A nanobody against an ABM domain-containing protein from Ignavibacteria

The surface this nanobody covers is a patch of helices and adjoining loops on an ABM domain-containing protein from an Ignavibacteria bacterium. Acidic and polar side chains lie there among a few hydrophobic ones. Every structure and every change in binding described here is a prediction, and none has been measured.

The target sequence, which may be one domain of the full protein: MDKKIFWVLDTEIKDGKTDEVKSLMNEMIDFTQKNEPGAVHYEWFISSDSKKCTLFEHYSDSDAAMVHLNSFGKNFGMRFMSLLAVKKYVVFGKPDENLKNALDKLGCIYMESISGFSKIINFCYCF

The starting nanobody, of 113 residues: DVQLQASGGGSVQAGGSLRLSCVASQNLSETDIRGWYRQVPGSQRERVALISGDTILYAGSVEGRFTISRDNAKNSIYLQMNNLKPEDSAVYYCRAGGAVAYWGQGTQVTVSS

Computed backbone of the complex, before any changes:
Amino acid sequence: MDKKIFWVLDTEIKDGKTDEVKSLMNEMIDFTQKNEPGAVHYEWFISSDSKKCTLFEHYSDSDAAMVHLNSFGKNFGMRFMSLLAVKKYVVFGKPDENLKNALDKLGCIYMESISGFSKIINFCYCF
Amino acid sequence: DVQLQASGGGSVQAGGSLRLSCVASQNLSETDIRGWYRQVPGSQRERVALISGDTILYAGSVEGRFTISRDNAKNSIYLQMNNLKPEDSAVYYCRAGGAVAYWGQGTQVTVSS
Repeated sequence: MDKKIFWVLDTEIKDGKTDEVKSLMNEMIDFTQKNEPGAVHYEWFISSDSKKCTLFEHYSDSDAAMVHLNSFGKNFGMRFMSLLAVKKYVVFGKPDENLKNALDKLGCIYMESISGFSKIINFCYCF
Repeated sequence: DVQLQASGGGSVQAGGSLRLSCVASQNLSETDIRGWYRQVPGSQRERVALISGDTILYAGSVEGRFTISRDNAKNSIYLQMNNLKPEDSAVYYCRAGGAVAYWGQGTQVTVSS
């Protein structure tokens, strides 16, 4: 069974908050990278006009996603909502019951996989 | 890779206590996800408790009665179960890992009224 959970979170940066968003982003990336081995891809993207941020987040399973949601809420949630307005939240995969209950409170669009592939890119020794 | 051995199950009357232990074959990092799950026949495995770094989560049905803990020096994960109820009867499984999850074989807990 495919256990991985992906999501895309589209946001708008509130007026005049770009520098504060960059500071929050660095803290969230550092925290997630150090503390969440189940966060296997975590990346922030910014629009060319610097008004929008999109977060791409890949968790190895529903438990890893739950760890992230708890850590986010505890450490970053209030700052995040003061700086960014969430516009769209799309969750890909098949969340277990615990994760689905948490995501339902946040509001999202659920998308289950139909078909596809992914390749494992091993780090070659040509770096 | 990581092998987990759960123990400490048994039979107890309602209101009693049990302590489950799970020993990992390798060192676990502070941030590895560790958990206890339970399953009754015919049902899906239910998360009971989870610990990862500073994150601790409990199922609502056990909050206040169960405590998950770890001892990294002994590669061990524990579940202290107090004020046990008949609905807590299940096979209890431990989980550990990060990007890849490893599971123990399970230990039976039976609570009689």

Both chains are numbered sequentially, with no antibody numbering scheme. In the starting model, the nanobody's CDR1 places T31 against target N35 and I33 against target D63, A64 and V67. CDR2 lies along the helix bearing target M66, V67, N70 and S71. From CDR3, R95 forms salt bridges with target D61 and D63, and the backbone of G98 hydrogen-bonds to target S60. In the framework, Y37 hydrogen-bonds to target D63 and R47 rests on target N98. Each mutant carries one edit and is compared with the parent sequence, meaning the best design up to that point.

R95→T, in CDR3, is expected to reduce affinity. The arginine pairs with the target's D61 and D63, whereas threonine is short and uncharged, and the mutant cannot be placed on the target with confidence. Leaving those carboxylates without their partner is a likely cause.

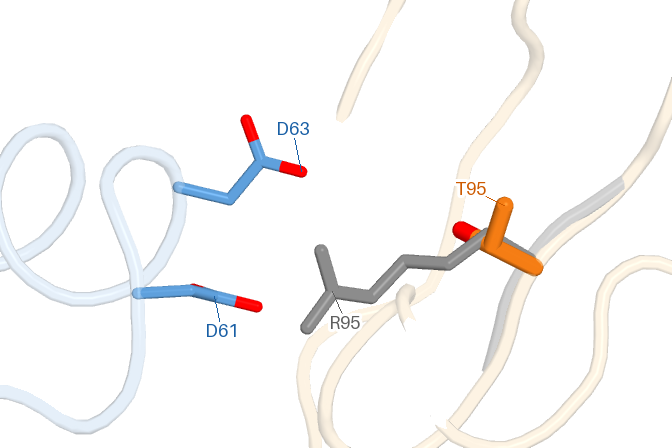
R95→T laid onto the parent's pose near target D61 and D63, with the old side chain gray, the new one orange and target residues blue, as in all close-ups. The close-ups each come from a single predicted structure, whose polar contacts are dashed; the text follows the consensus of the predictions, so the two can differ.

With L57→S, in CDR2, predicted affinity falls. Leucine lies against the target's M66 and N70, and the serine mutant has no reliable pose. A small hydroxyl side chain probably cannot replace the nonpolar surface that leucine offers the methionine.

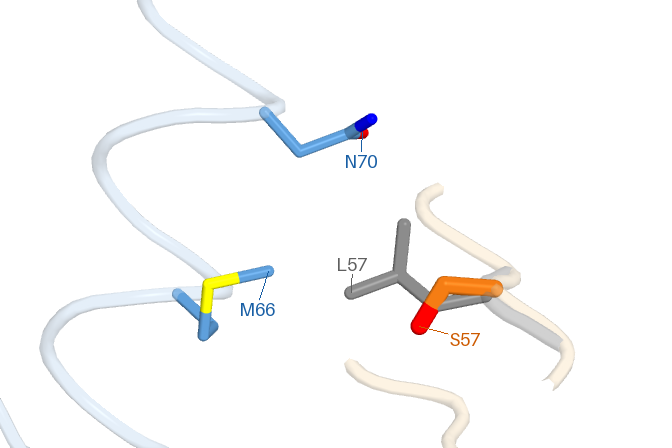
L57→S laid onto the parent's pose, with target M66 and N70.

The CDR1 edit I33→Y raises computed binding greatly. Tyrosine keeps isoleucine's contacts with target A64 and V67, gives up D63, and reaches the loop at P37 and G38, where it hydrogen-bonds to the G38 backbone. A ring tipped with a hydroxyl seems well suited to spanning a nonpolar helix face and a loop with an available backbone group. Elsewhere, target D63 gains contact with the nanobody's R47 while losing its close contacts with L50 and R95, including the salt bridge. This mutant becomes the parent sequence.

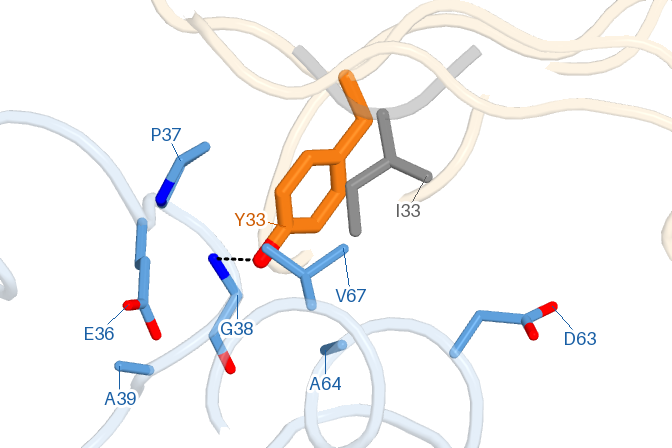
I33→Y among target E36, P37, G38, A39, D63, A64 and V67.

Predicted affinity drops sharply with S52→D, in CDR2. In the new parent, this serine hydrogen-bonds to the backbone of target N35 and sits against V67; with aspartate, no dependable pose emerges. Aspartate cannot ordinarily donate a hydrogen bond, and its charge may be costly so near a valine and the target's E36.

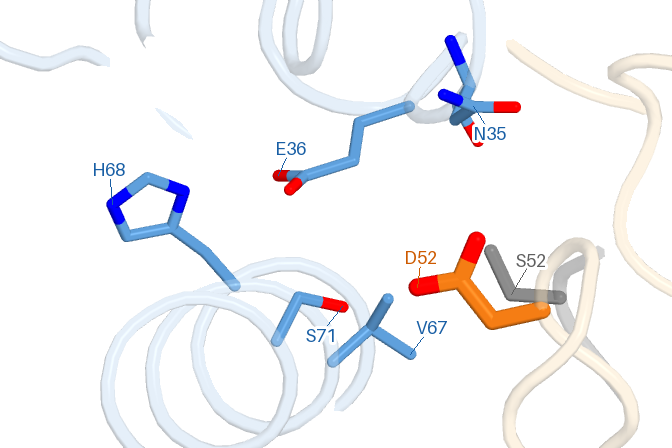
S52→D laid onto the parent's pose, with target N35, E36, V67, H68 and S71.

G98→M, in CDR3, is expected to reduce affinity substantially. The glycine only grazes target P37, G38 and S60, and the methionine mutant's position is uncertain. There may be no room for a side chain here, or the nanobody's loop may need a backbone shape that glycine adopts most easily.

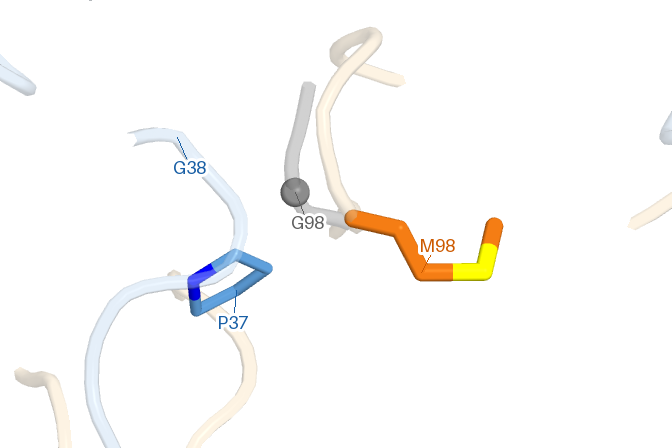
G98→M beside target P37 and G38.

For Y33→D, computed binding goes far down. The edit removes the ring that lies across target P37, G38, A64 and V67 and hydrogen-bonds to G38, and no convincing complex is modelled. Taken with the isoleucine result, this suggests that the site rewards nonpolar bulk with a long reach, which a short, charged side chain lacks.

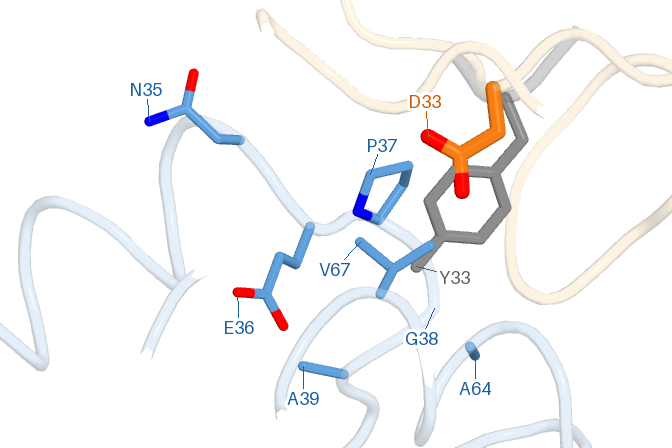
Y33→D laid onto the parent's pose, with target N35, E36, P37, G38, A39, A64 and V67.

T31→V, in CDR1, brings a large fall in predicted affinity. Threonine rests against target N35, and although valine has nearly the same shape, the mutant finds no settled placement. The missing hydroxyl may matter beside a polar amide, but the parent shows no hydrogen bond to the target here, so the size of the loss is not well explained.

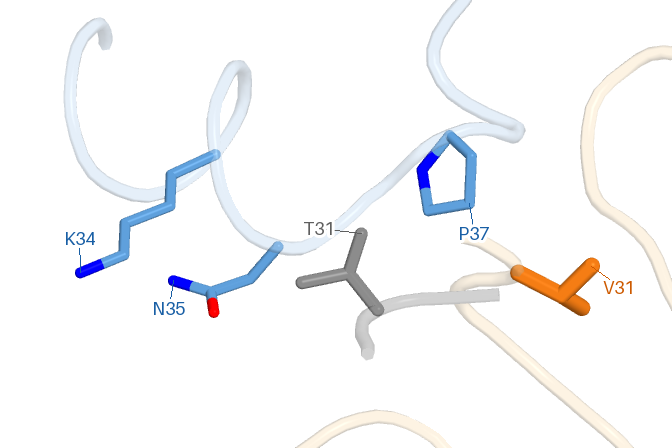
T31→V laid onto the parent's pose, with target K34, N35 and P37.

L50→W, in CDR2, is also expected to reduce affinity greatly. Leucine makes only glancing contact with target D63 and V67, and the tryptophan mutant lacks a trustworthy pose. The large ring could crowd the target or neighbouring nanobody side chains.

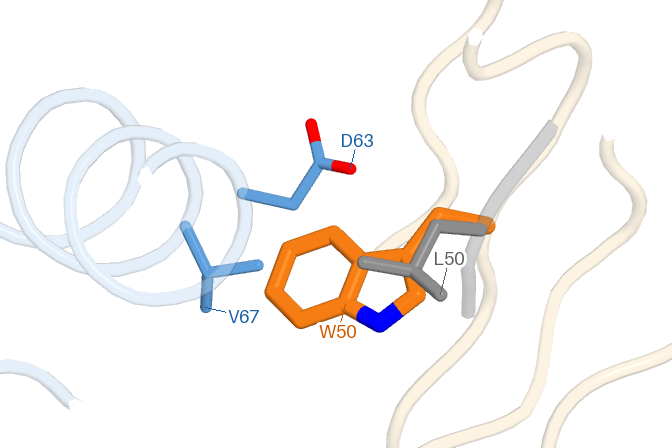
L50→W laid onto the parent's pose, with target D63 and V67.

Computed binding goes down steeply with G98→T. The glycine's light contact with target P37, G38 and S60 again gives way to an uncertain complex. Since a small polar residue fares badly just as a long nonpolar one does, the difficulty may lie in having a side chain here at all.

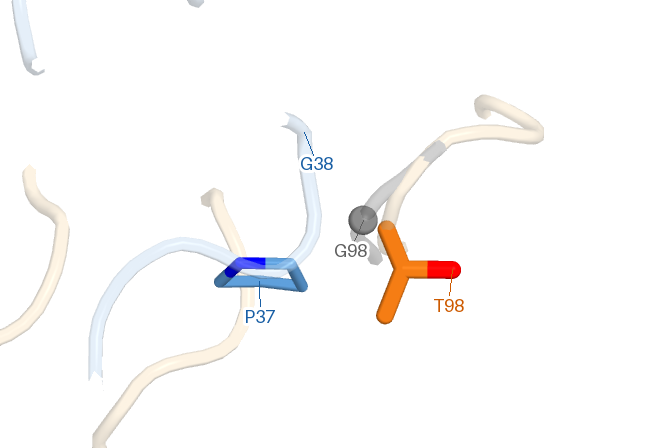
G98→T beside target P37 and G38.

With D32→F, in CDR1, predicted affinity falls a long way. Both aspartate and phenylalanine merely brush target P37, so the contacts do not explain the result. The ring might disturb the loop that presents the neighbouring Y33.

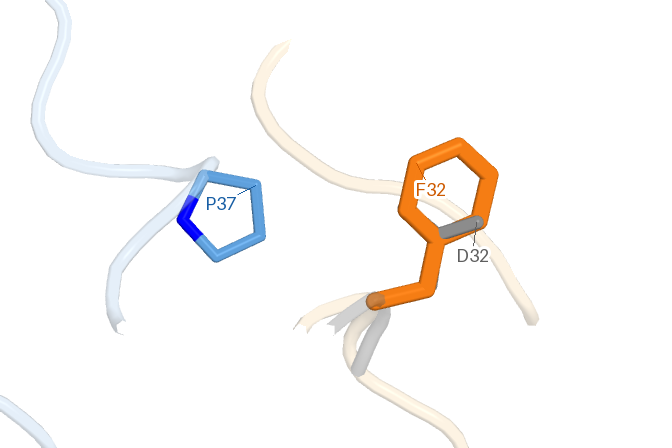
D32→F next to target P37.

The edit L50→I lowers computed binding considerably. Leucine's faint contact with target D63 and V67 is replaced by a pose too uncertain to interpret. Isoleucine is the same size as leucine but branches nearer the backbone, so bulk alone cannot account for both mutants at this position. Leucine's particular shape may support the surrounding nanobody surface.

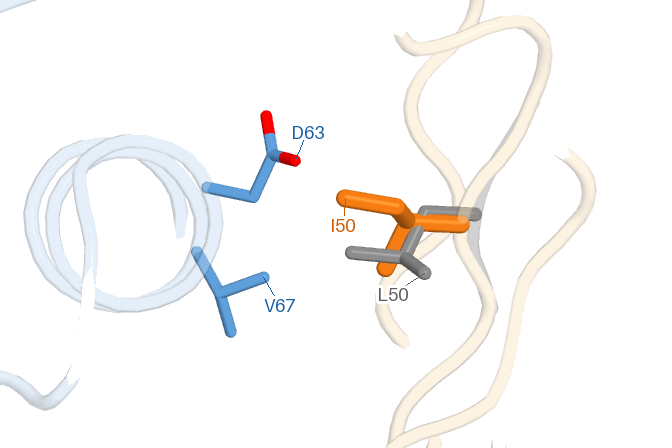
L50→I laid onto the parent's pose, with target D63 and V67.

T31→M is expected to reduce affinity. Methionine gives up the contact with target N35 and finds no lasting replacement. The nanobody's Y33 loses its contact with V67 and hydrogen-bonds to the backbone of A64 instead of G38. New contacts, from T55 to target V67 and from the G98 backbone to target S60, apparently do not compensate. Both nonpolar replacements thus point to a preference for a small polar residue at position 31.

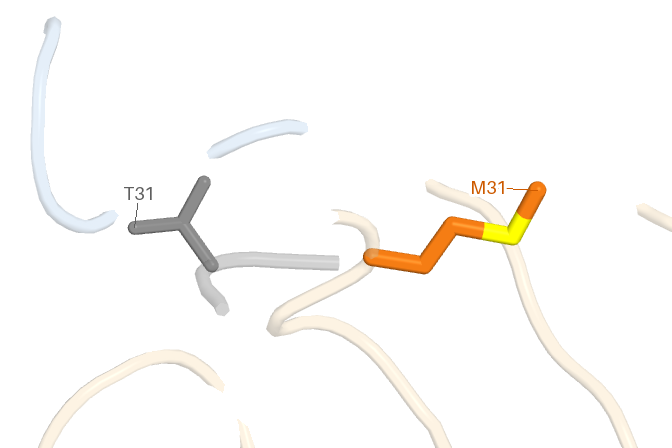
T31→M with the parent laid onto the new pose, where no target residue is close enough to be drawn.

Predicted affinity falls heavily with T55→D, in CDR2. Threonine hydrogen-bonds to target S71, whereas the mutant is modelled in a different pose, with aspartate against target M78, outside the original patch. A negative charge may be unwelcome at the original site, and the new contact is best read as a consequence of the displacement.

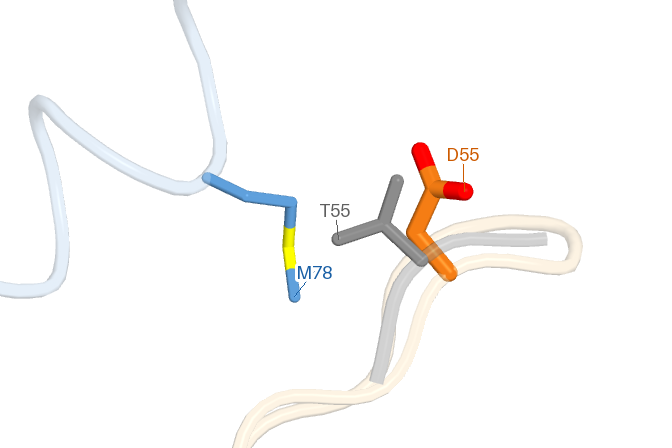
T55→D with the parent laid onto the new pose, showing target M78.

For S52→W, computed binding goes down. Tryptophan stays against target V67 and reaches N70, but serine's hydrogen bond to the N35 backbone is gone. The nanobody's T55 loses its bond to S71, L57 leaves M66, and T31 shifts from N35 to P37. R95 does regain its salt bridge with D63, and the G98 backbone bonds to S60. The ring appears to unsettle its neighbours, and together with the aspartate result this suggests that a small, neutral residue fits best.

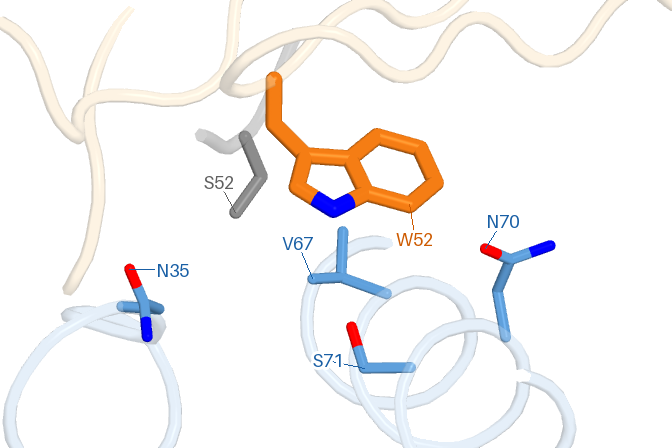
S52→W with target N35, V67, N70 and S71.

R95→S is expected to reduce affinity by a wide margin. The arginine in this parent forms a salt bridge with target D61, and the serine mutant has no well-defined pose. Like threonine, serine offers neither the charge nor the length to engage the acidic site.

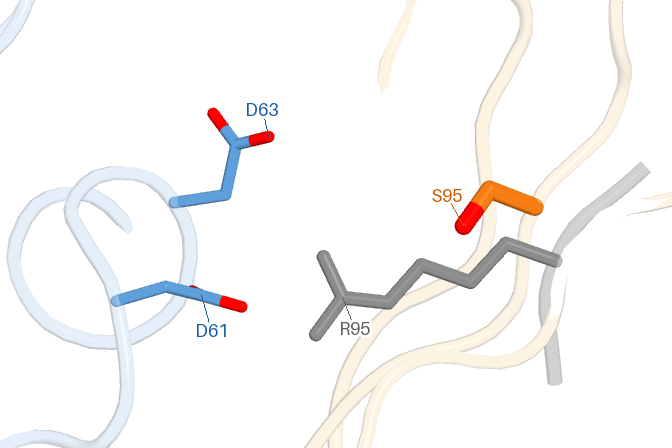
R95→S near target D61 and D63.

D32→G leaves predicted affinity essentially unchanged. Glycine, like aspartate, only skims target P37, although the contacts of T31 with target N35 and of Y33 with target V67 are lost. The aspartate side chain therefore seems dispensable, and the earlier penalty more probably arises from adding phenylalanine than from removing a charge. The parent sequence retains D32.

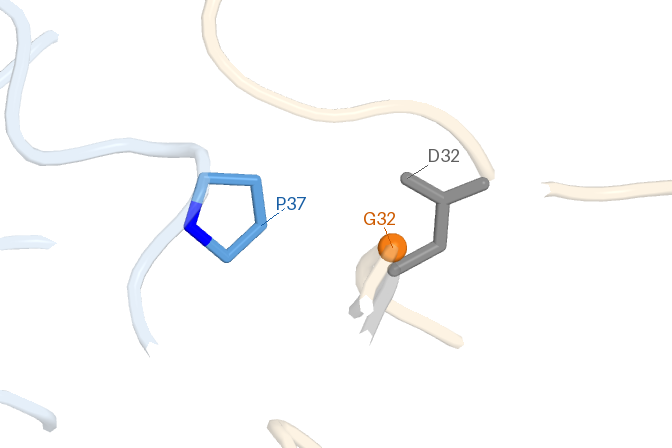
D32→G next to target P37.

With T55→E, computed binding goes down markedly. The hydrogen bond to target S71 disappears, and the nanobody again takes a different pose that brings position 55 against target M78. Acids of either length behave alike, which suggests that this position is better served by a neutral hydroxyl.

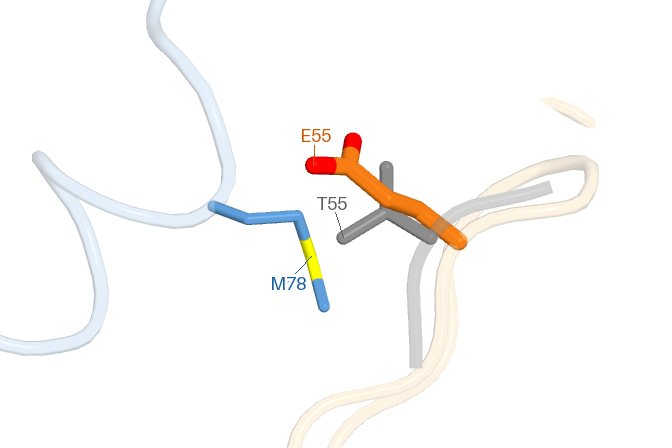
T55→E with the parent laid onto the new pose, showing target M78.

R95→K produces a large drop in predicted affinity. Lysine keeps the salt bridge to target D61 and adds one to D63, and the nanobody's R47 gains contact with target N98. However, Y33 leaves P37 and G38, losing its backbone hydrogen bond, and instead touches D63 and hydrogen-bonds to D61. Positive charge alone is evidently insufficient. Arginine's longer, flat-ended side chain may hold the nanobody where the tyrosine can reach its loop.

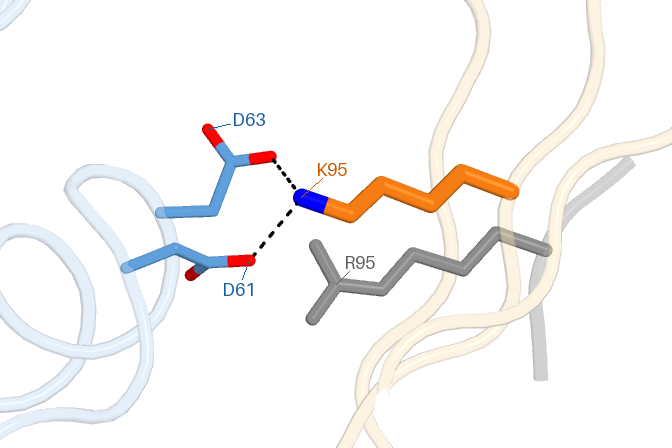
R95→K with target D61 and D63.

L28→F, in CDR1, is expected to enhance affinity. Neither leucine nor phenylalanine makes persistent contact with the target. Elsewhere, R95 regains its salt bridge with target D63, while S52 loses contact with target V67 and A99 loses a backbone-to-backbone hydrogen bond with target P37. The effect is presumably indirect, perhaps through the conformation of CDR1, though the contacts do not establish this. The edit is kept in the parent sequence.

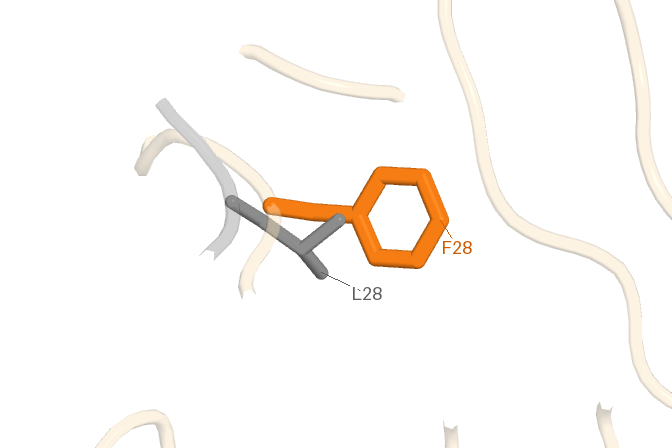
L28→F, with no target residue close enough to be drawn.

The best design overall carries I33→Y and L28→F. Its predicted affinity is far above that of the starting nanobody, and its interface is modelled with confidence.

The final sequence: DVQLQASGGGSVQAGGSLRLSCVASQNFSETDYRGWYRQVPGSQRERVALISGDTILYAGSVEGRFTISRDNAKNSIYLQMNNLKPEDSAVYYCRAGGAVAYWGQGTQVTVSS

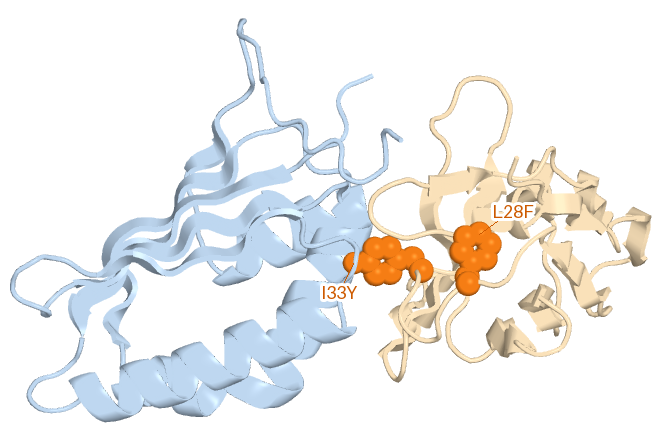
The whole final complex, with the target pale blue, the nanobody pale orange and the side chains that differ from the start as orange spheres.

The predictions favor a binder that joins the target's P37–G38 loop to the helix face at A64 and V67, as tyrosine does from position 33 with its ring and hydrogen bond. They also favor arginine at 95 against the acidic D61 and D63, with framework Y37 and R47 supplying a further hydrogen bond and salt bridge to D63. Leucine at 57 covers target M66, V67 and N70, and threonines at 31 and 55 meet target N35 and N70. Around these contacts, the preferred residues are serine at 52, leucine at 50, glycine at 98 and, away from the target, phenylalanine at 28.

The predictions disfavor acids at nanobody positions 33, 52 and 55, large aromatic rings at 32, 50 and 52, nonpolar replacements at 31, a small polar residue at 57, and added side chains at 98. Even the conservative exchanges R95→K, L50→I and T31→V carry large predicted losses, so this surface appears to ask for particular side-chain shapes as well as the matching charge and polarity.